The target was PTS sugar transporter subunit IIA from Thermoanaerobaculum.

Target sequence: MRLDHLLLPEHVLLDIPARTREEVLYFVAQALERSGLVNSAEDLVDHLLEREKLGATVVGHEAAIPHCKLPSLKQVVVAFARTQEPVPFGPEPKDRARFFFFVLSPPDEPAAHLQVLAEIARLLRDRDVEAGLAKVKTPQELLVLLAKRDNA

Starting binder sequence: QKSLFDFLFEIMMDVFQDPLEKLGLNKAQIREVFRLFKEENPDLFNTDDVSDIDFDEIFERLKEIVKEYKQ

Here is the predicted structure of the unmutated complex.
């Protein structure tokens, strides 16, 4: 699956000034609401927070993959955010993240949901990809970084 | 640090929980079904390319294990 096909430039938020977990979630949820993919940013944040209670979505030192099932969706939605500074994003004080891949899925698409999560988790273990996430200056540069076929 | 296998397996259990509960299993039974699946497939995620993993086929196999487990 091609992440660069699922991720729209308007859903790539670079250097947002969020300092808390809820602020990160709201910045992204508001962007998705503005583009019409999500009916309510507040509802999406509630779903994401409920999912996070079941298990932290941090996957490495500065990355997290917040995800949830969202009944109103007809297809998988992906968003990306980079914060200006690492943000607390897990149960331990050391669980901080700066890079966030959001994955939202219809409840009846569990295999598609898993496939996207697996692709992101694999990419985040690649040191060149990880370094690139810190360096991209535009949404288009992010999409180019993600477009490598071998990364999928 | 968890292996890619362990990370993906944990997510898979989380994502497939609701569909399996609709088949009549409780959480303990679902955990046992996944344990049996893991035992059958110890190398499932030992691949360089996760795009080769067919999660639809995995779900079908999980449903077969449920049938065997309950019968």

All structures and binding effects described here were predicted by computation, not measured in a laboratory.

With L8->T + V15->I in place, the target was predicted to be engaged far worse than by the starting design, our first reference. In the binder's first helix, L8 had rested against target A118, and V15 against target P110 and L114. The variant could not be placed reliably, and neither mutation could be singled out.

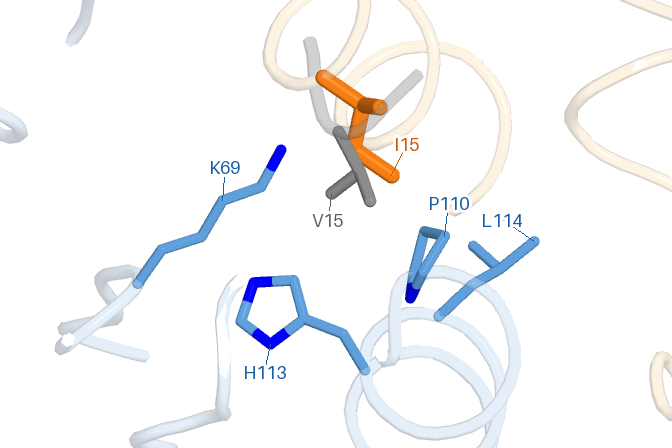
V15->I near target K69, P110, H113 and L114, with the old side chain gray, the new one orange and target residues blue. Only one of the repeated predictions is pictured each time, with dashes for its possible hydrogen bonds; only those that persist from model to model count as bonds in the text.

For I11->L + D14->E, predicted binding strength grew. In the first helix, L11 kept isoleucine's contact with target L117 but left L114. E14 retained the salt bridge to target R51, lay against that arginine and added a hydrogen bond to target H67, plausibly through its longer reach. The pair became part of the reference, with the credit undivided.

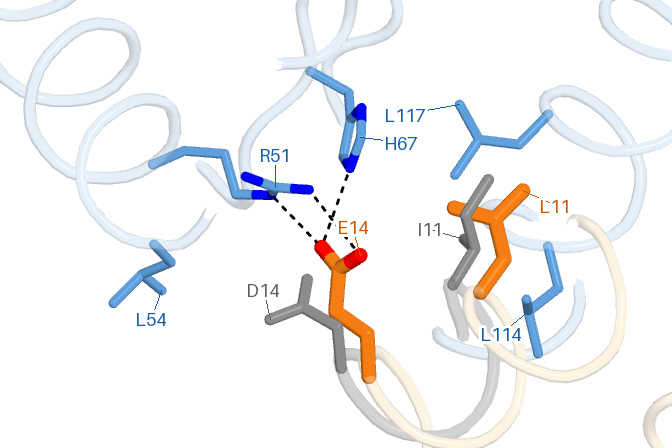
I11->L + D14->E with target R51, H67, L114 and L117.

The T47->V + S51->I variant was expected to bind less strongly than the reference. Binder loop position 47 had no lasting target contact in either form. Nearby, S51 had made a backbone hydrogen bond to target E119, whereas isoleucine only grazed Q115, E119 and R122. Binder V50 also lost contact with E119, suggesting a shifted loop.

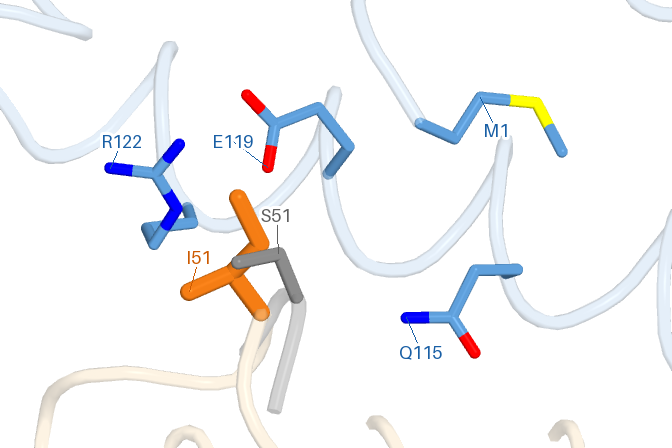
S51->I beside target Q115, E119 and R122.

Round four, L8->E + E14->D, brought a steep deterioration in modelled binding, with no dependable placement on the target. It put a charge where leucine had covered target A118 and shortened the acid that reached target R51 and H67. Burying a carboxylate is generally costly, though this pair could not establish that as the cause.

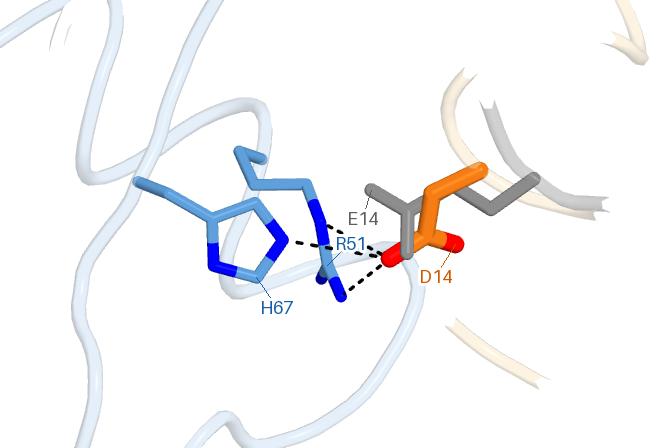
E14->D near target R51 and H67.

Next came L4->E + F55->M, a large predicted regression. Binder L4 had lain along target A121, R122 and R125, while F55, in the third helix, had covered target A111, L114, Q115 and A118. No trustworthy complex emerged. Losing either the leucine's nonpolar surface or the broad ring could have been responsible.

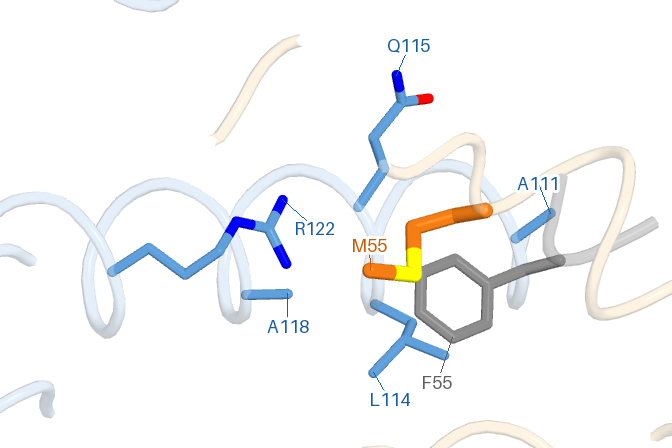
F55->M with target A111, L114, Q115 and A118.

With E14->D + V50->A, computed engagement fell far below the reference. D14 kept the salt bridge to target R51 but lost the hydrogen bond to H67. In the loop, A50 preserved valine's backbone hydrogen bond to target Q115 and its contacts with A118, E119 and R122, presumably filling the space less well. Binder K2 also lost its backbone hydrogen bond to target R125.

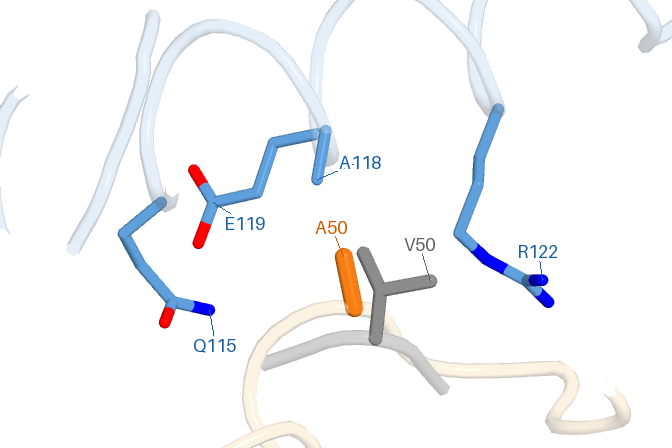
V50->A among target Q115, A118, E119 and R122.

For F55->Y, predicted binding strength persisted at about the same level. Tyrosine covered the same target residues, A111, L114, Q115 and A118, although binder V50 lost its backbone hydrogen bond to Q115. The ring apparently did the work and the hydroxyl offered no net benefit, so the reference kept phenylalanine.

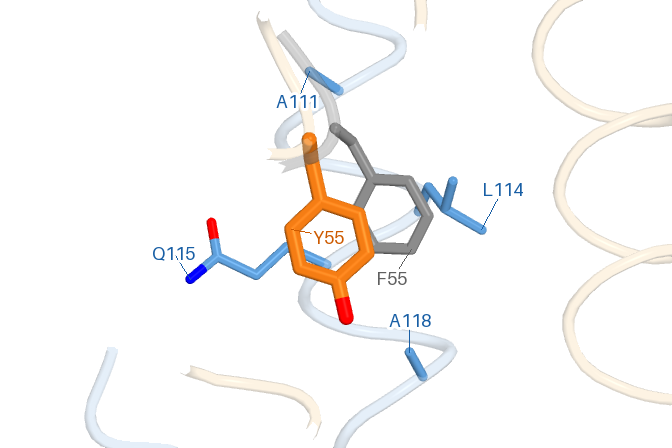
F55->Y against target A111, L114, Q115 and A118.

On its own, S51->I was expected to bind less strongly than the reference. Again the backbone hydrogen bond to target E119 gave way to glancing contacts, and binder V50 parted from E119. The bulky, branched side chain probably disturbed the loop's shape. Binder D49 no longer sat close to the like-charged E119, but any relief was insufficient.

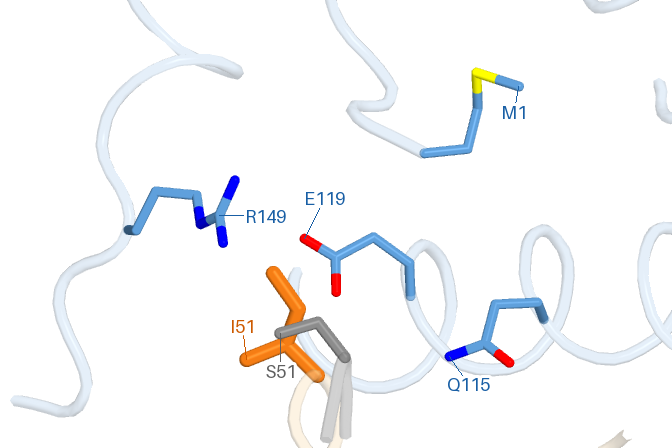
S51->I near target Q115, E119 and R149.

In round nine, T47->V alone improved modelled binding and was carried forward. Neither side chain touched the target consistently, so contacts did not explain the gain. Notice that this mutation had been part of the weaker pair in round three, where S51->I evidently masked its benefit.

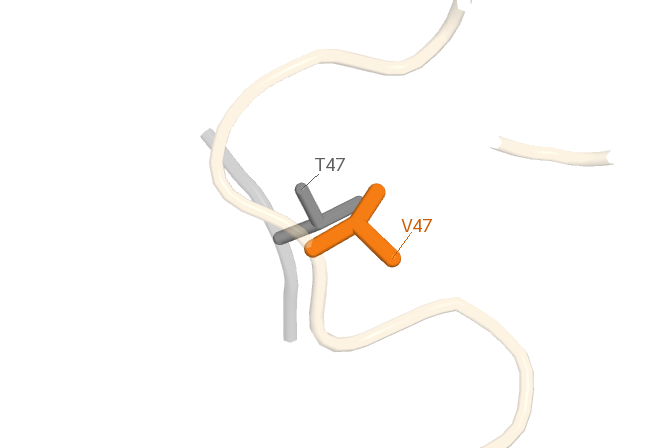
T47->V, with no target residue close enough to draw.

F55->A was a major predicted regression from the new reference. Alanine still touched target A111 and L114 and made a backbone hydrogen bond to Q115, but the ring's packing against Q115 and A118 was gone. Set beside the tolerated tyrosine, this suggested that the site needed a large, flat side chain.

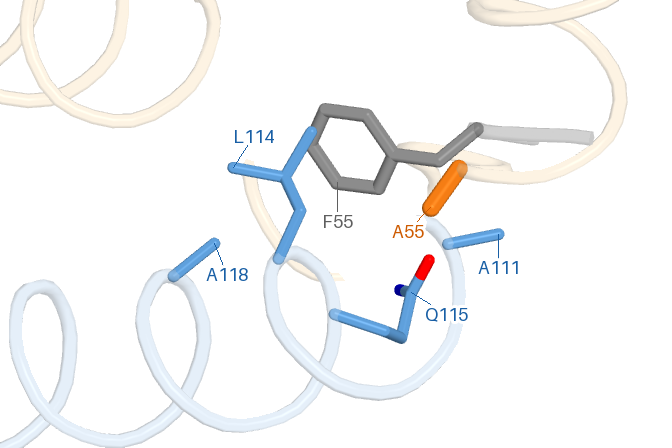
F55->A facing target A111, L114, Q115 and A118.

With E14->Y, the target was predicted to be engaged less well. Tyrosine spread across target R51, L54, H67, C68 and K69 and formed backbone-mediated hydrogen bonds with K69, but gave up the R51 salt bridge and the H67 hydrogen bond. Wider contact seemingly could not replace a negative charge in this basic patch.

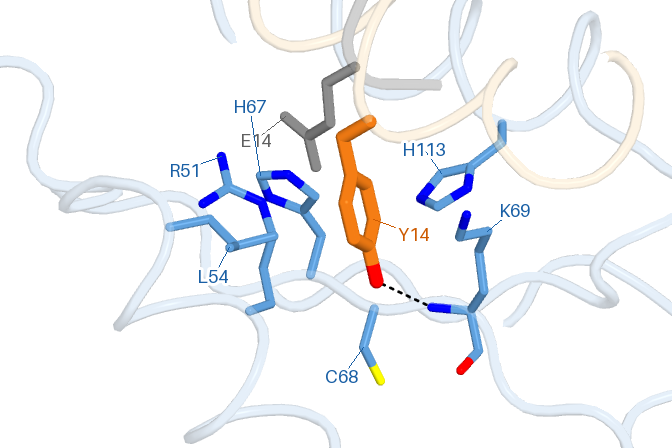
E14->Y with target R51, L54, H67, C68 and K69.

For F5->L + E32->D, computed binding strength shrank. These positions, in the binder's first and second helices, had no persistent target contact before or after, leaving the loss unexplained by the interface. An effect on the binder's own fold was possible, since aspartate suits helices less than glutamate does.

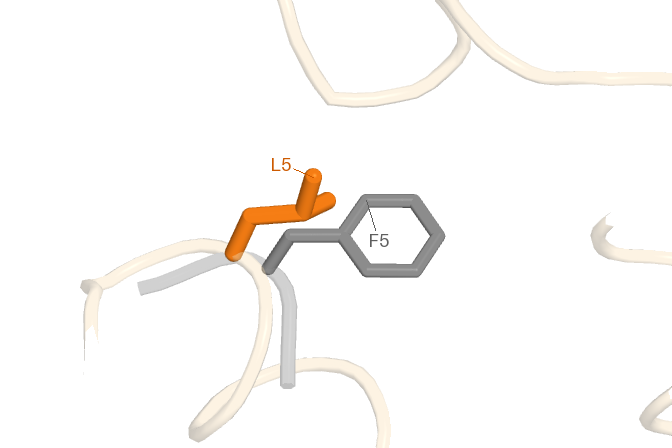
F5->L, with no target residue within drawing range.

The F7->T + D56->E variant was expected to bind more strongly and became the reference. In the first helix, F7 had leaned on target V59 and A121, whereas threonine merely brushed A121 and R125. In the third helix, E56 touched target A111 as aspartate had. Elsewhere, binder L4 gained contact with target R122, binder F16 with target A111, and binder F59 with target P110. The binder may have settled differently, though neither mutation was tested alone.

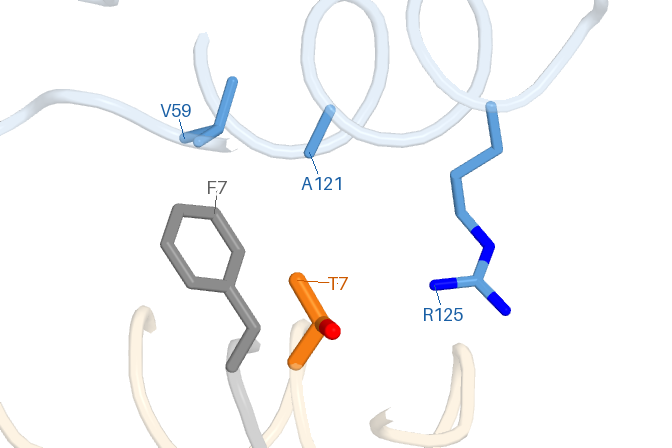
F7->T near target V59, A121 and R125.

Round fourteen, L8->F, sharply worsened modelled binding. The ring extended beyond target A118 to L117 and A121, and binder D49 gained a salt bridge to target R125. However, binder L11 lost target L117, L4 lost target R122, and K2 lost its backbone hydrogen bond to target R125. The larger side chain probably crowded its neighbors out of position.

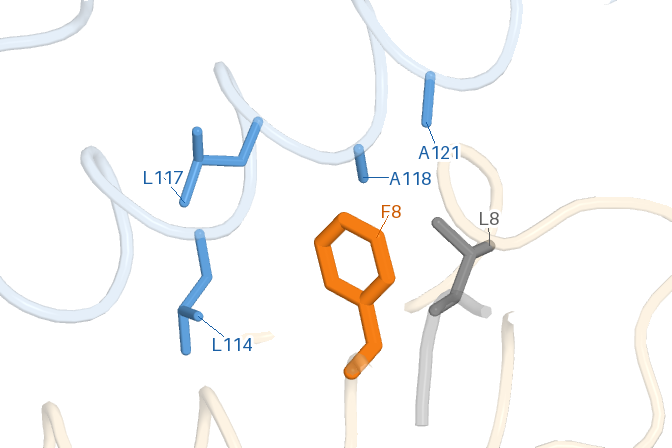
L8->F beside target L114, L117, A118 and A121.

S51->T + F59->I was a severe predicted regression, with no reliable bound arrangement. Binder S51 had supplied the backbone hydrogen bond to target E119, and F59, in the third helix, had met target P110. Threonine branches close to the backbone, like the isoleucine tried earlier at 51, but removing the ring at 59 could equally have mattered.

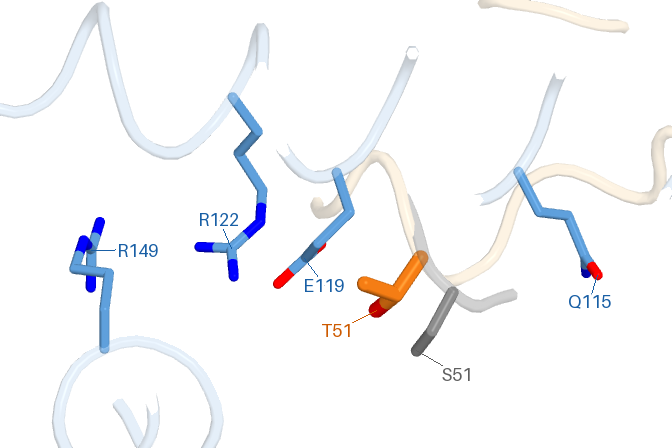
S51->T near target Q115, E119 and R122.

With E14->D + F55->Y, predicted engagement was about equal to the reference, which was retained. This time D14 held both the salt bridge to target R51 and the hydrogen bond to H67, and Y55 covered the usual patch from target A111 to A118. Binder L4 lost target R122, and V50 lost its hydrogen bond to target Q115. Aspartate's acceptability here hinted that L8->E and V50->A drove the losses in rounds four and six, although the reference had since changed.

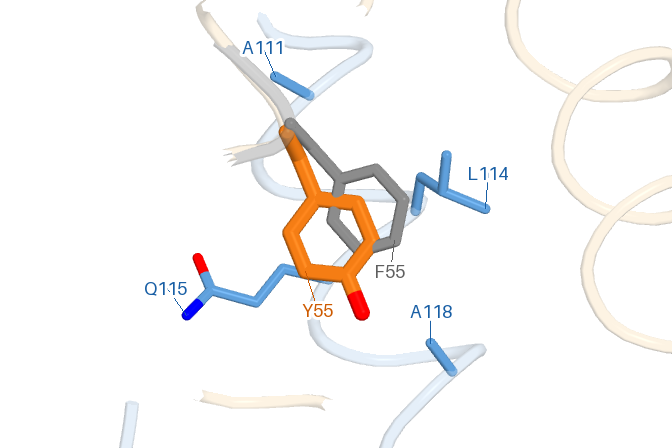
F55->Y over target A111, L114, Q115 and A118.

The best design carried F7->T + I11->L + D14->E + T47->V + D56->E. It was predicted to bind far better than the start, with a confidently modelled interface.

Final binder sequence: QKSLFDTLFELMMEVFQDPLEKLGLNKAQIREVFRLFKEENPDLFNVDDVSDIDFEEIFERLKEIVKEYKQ

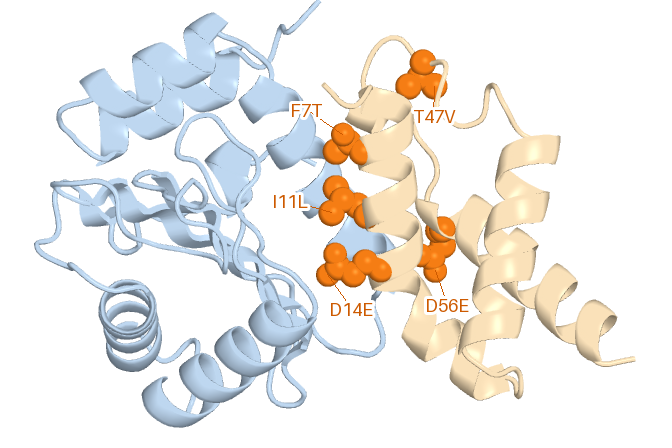
The whole final complex, with the target pale blue, the binder pale orange and side chains that differ from the start as orange spheres.

Taken together, the predictions favored nonpolar coverage of the target's helical face from P110 to R125. Binder L4, L8, L11, M12, V15 and F16 supplied it from the first helix, and F55 and F59 from the third. Position 55 needed bulk, with either phenylalanine or tyrosine serving, while position 8 did best as a medium-sized leucine over target A118. At position 14 they favored an acid, glutamate or aspartate, facing target R51 and H67. In the loop they favored V50 and a small serine at 51, with backbone hydrogen bonds to target Q115 and E119, plus valine at 47 for reasons the contacts did not reveal.

The predictions argued against alanine at 55, phenylalanine at 8, tyrosine at 14 and isoleucine at 51. Polar replacements at 4 and 8, alanine at 50 and isoleucine at 59 were also suspect, though seen only in pairs. Above all, they favored side chains matched in size and charge to their site over ones that simply touched more of the target.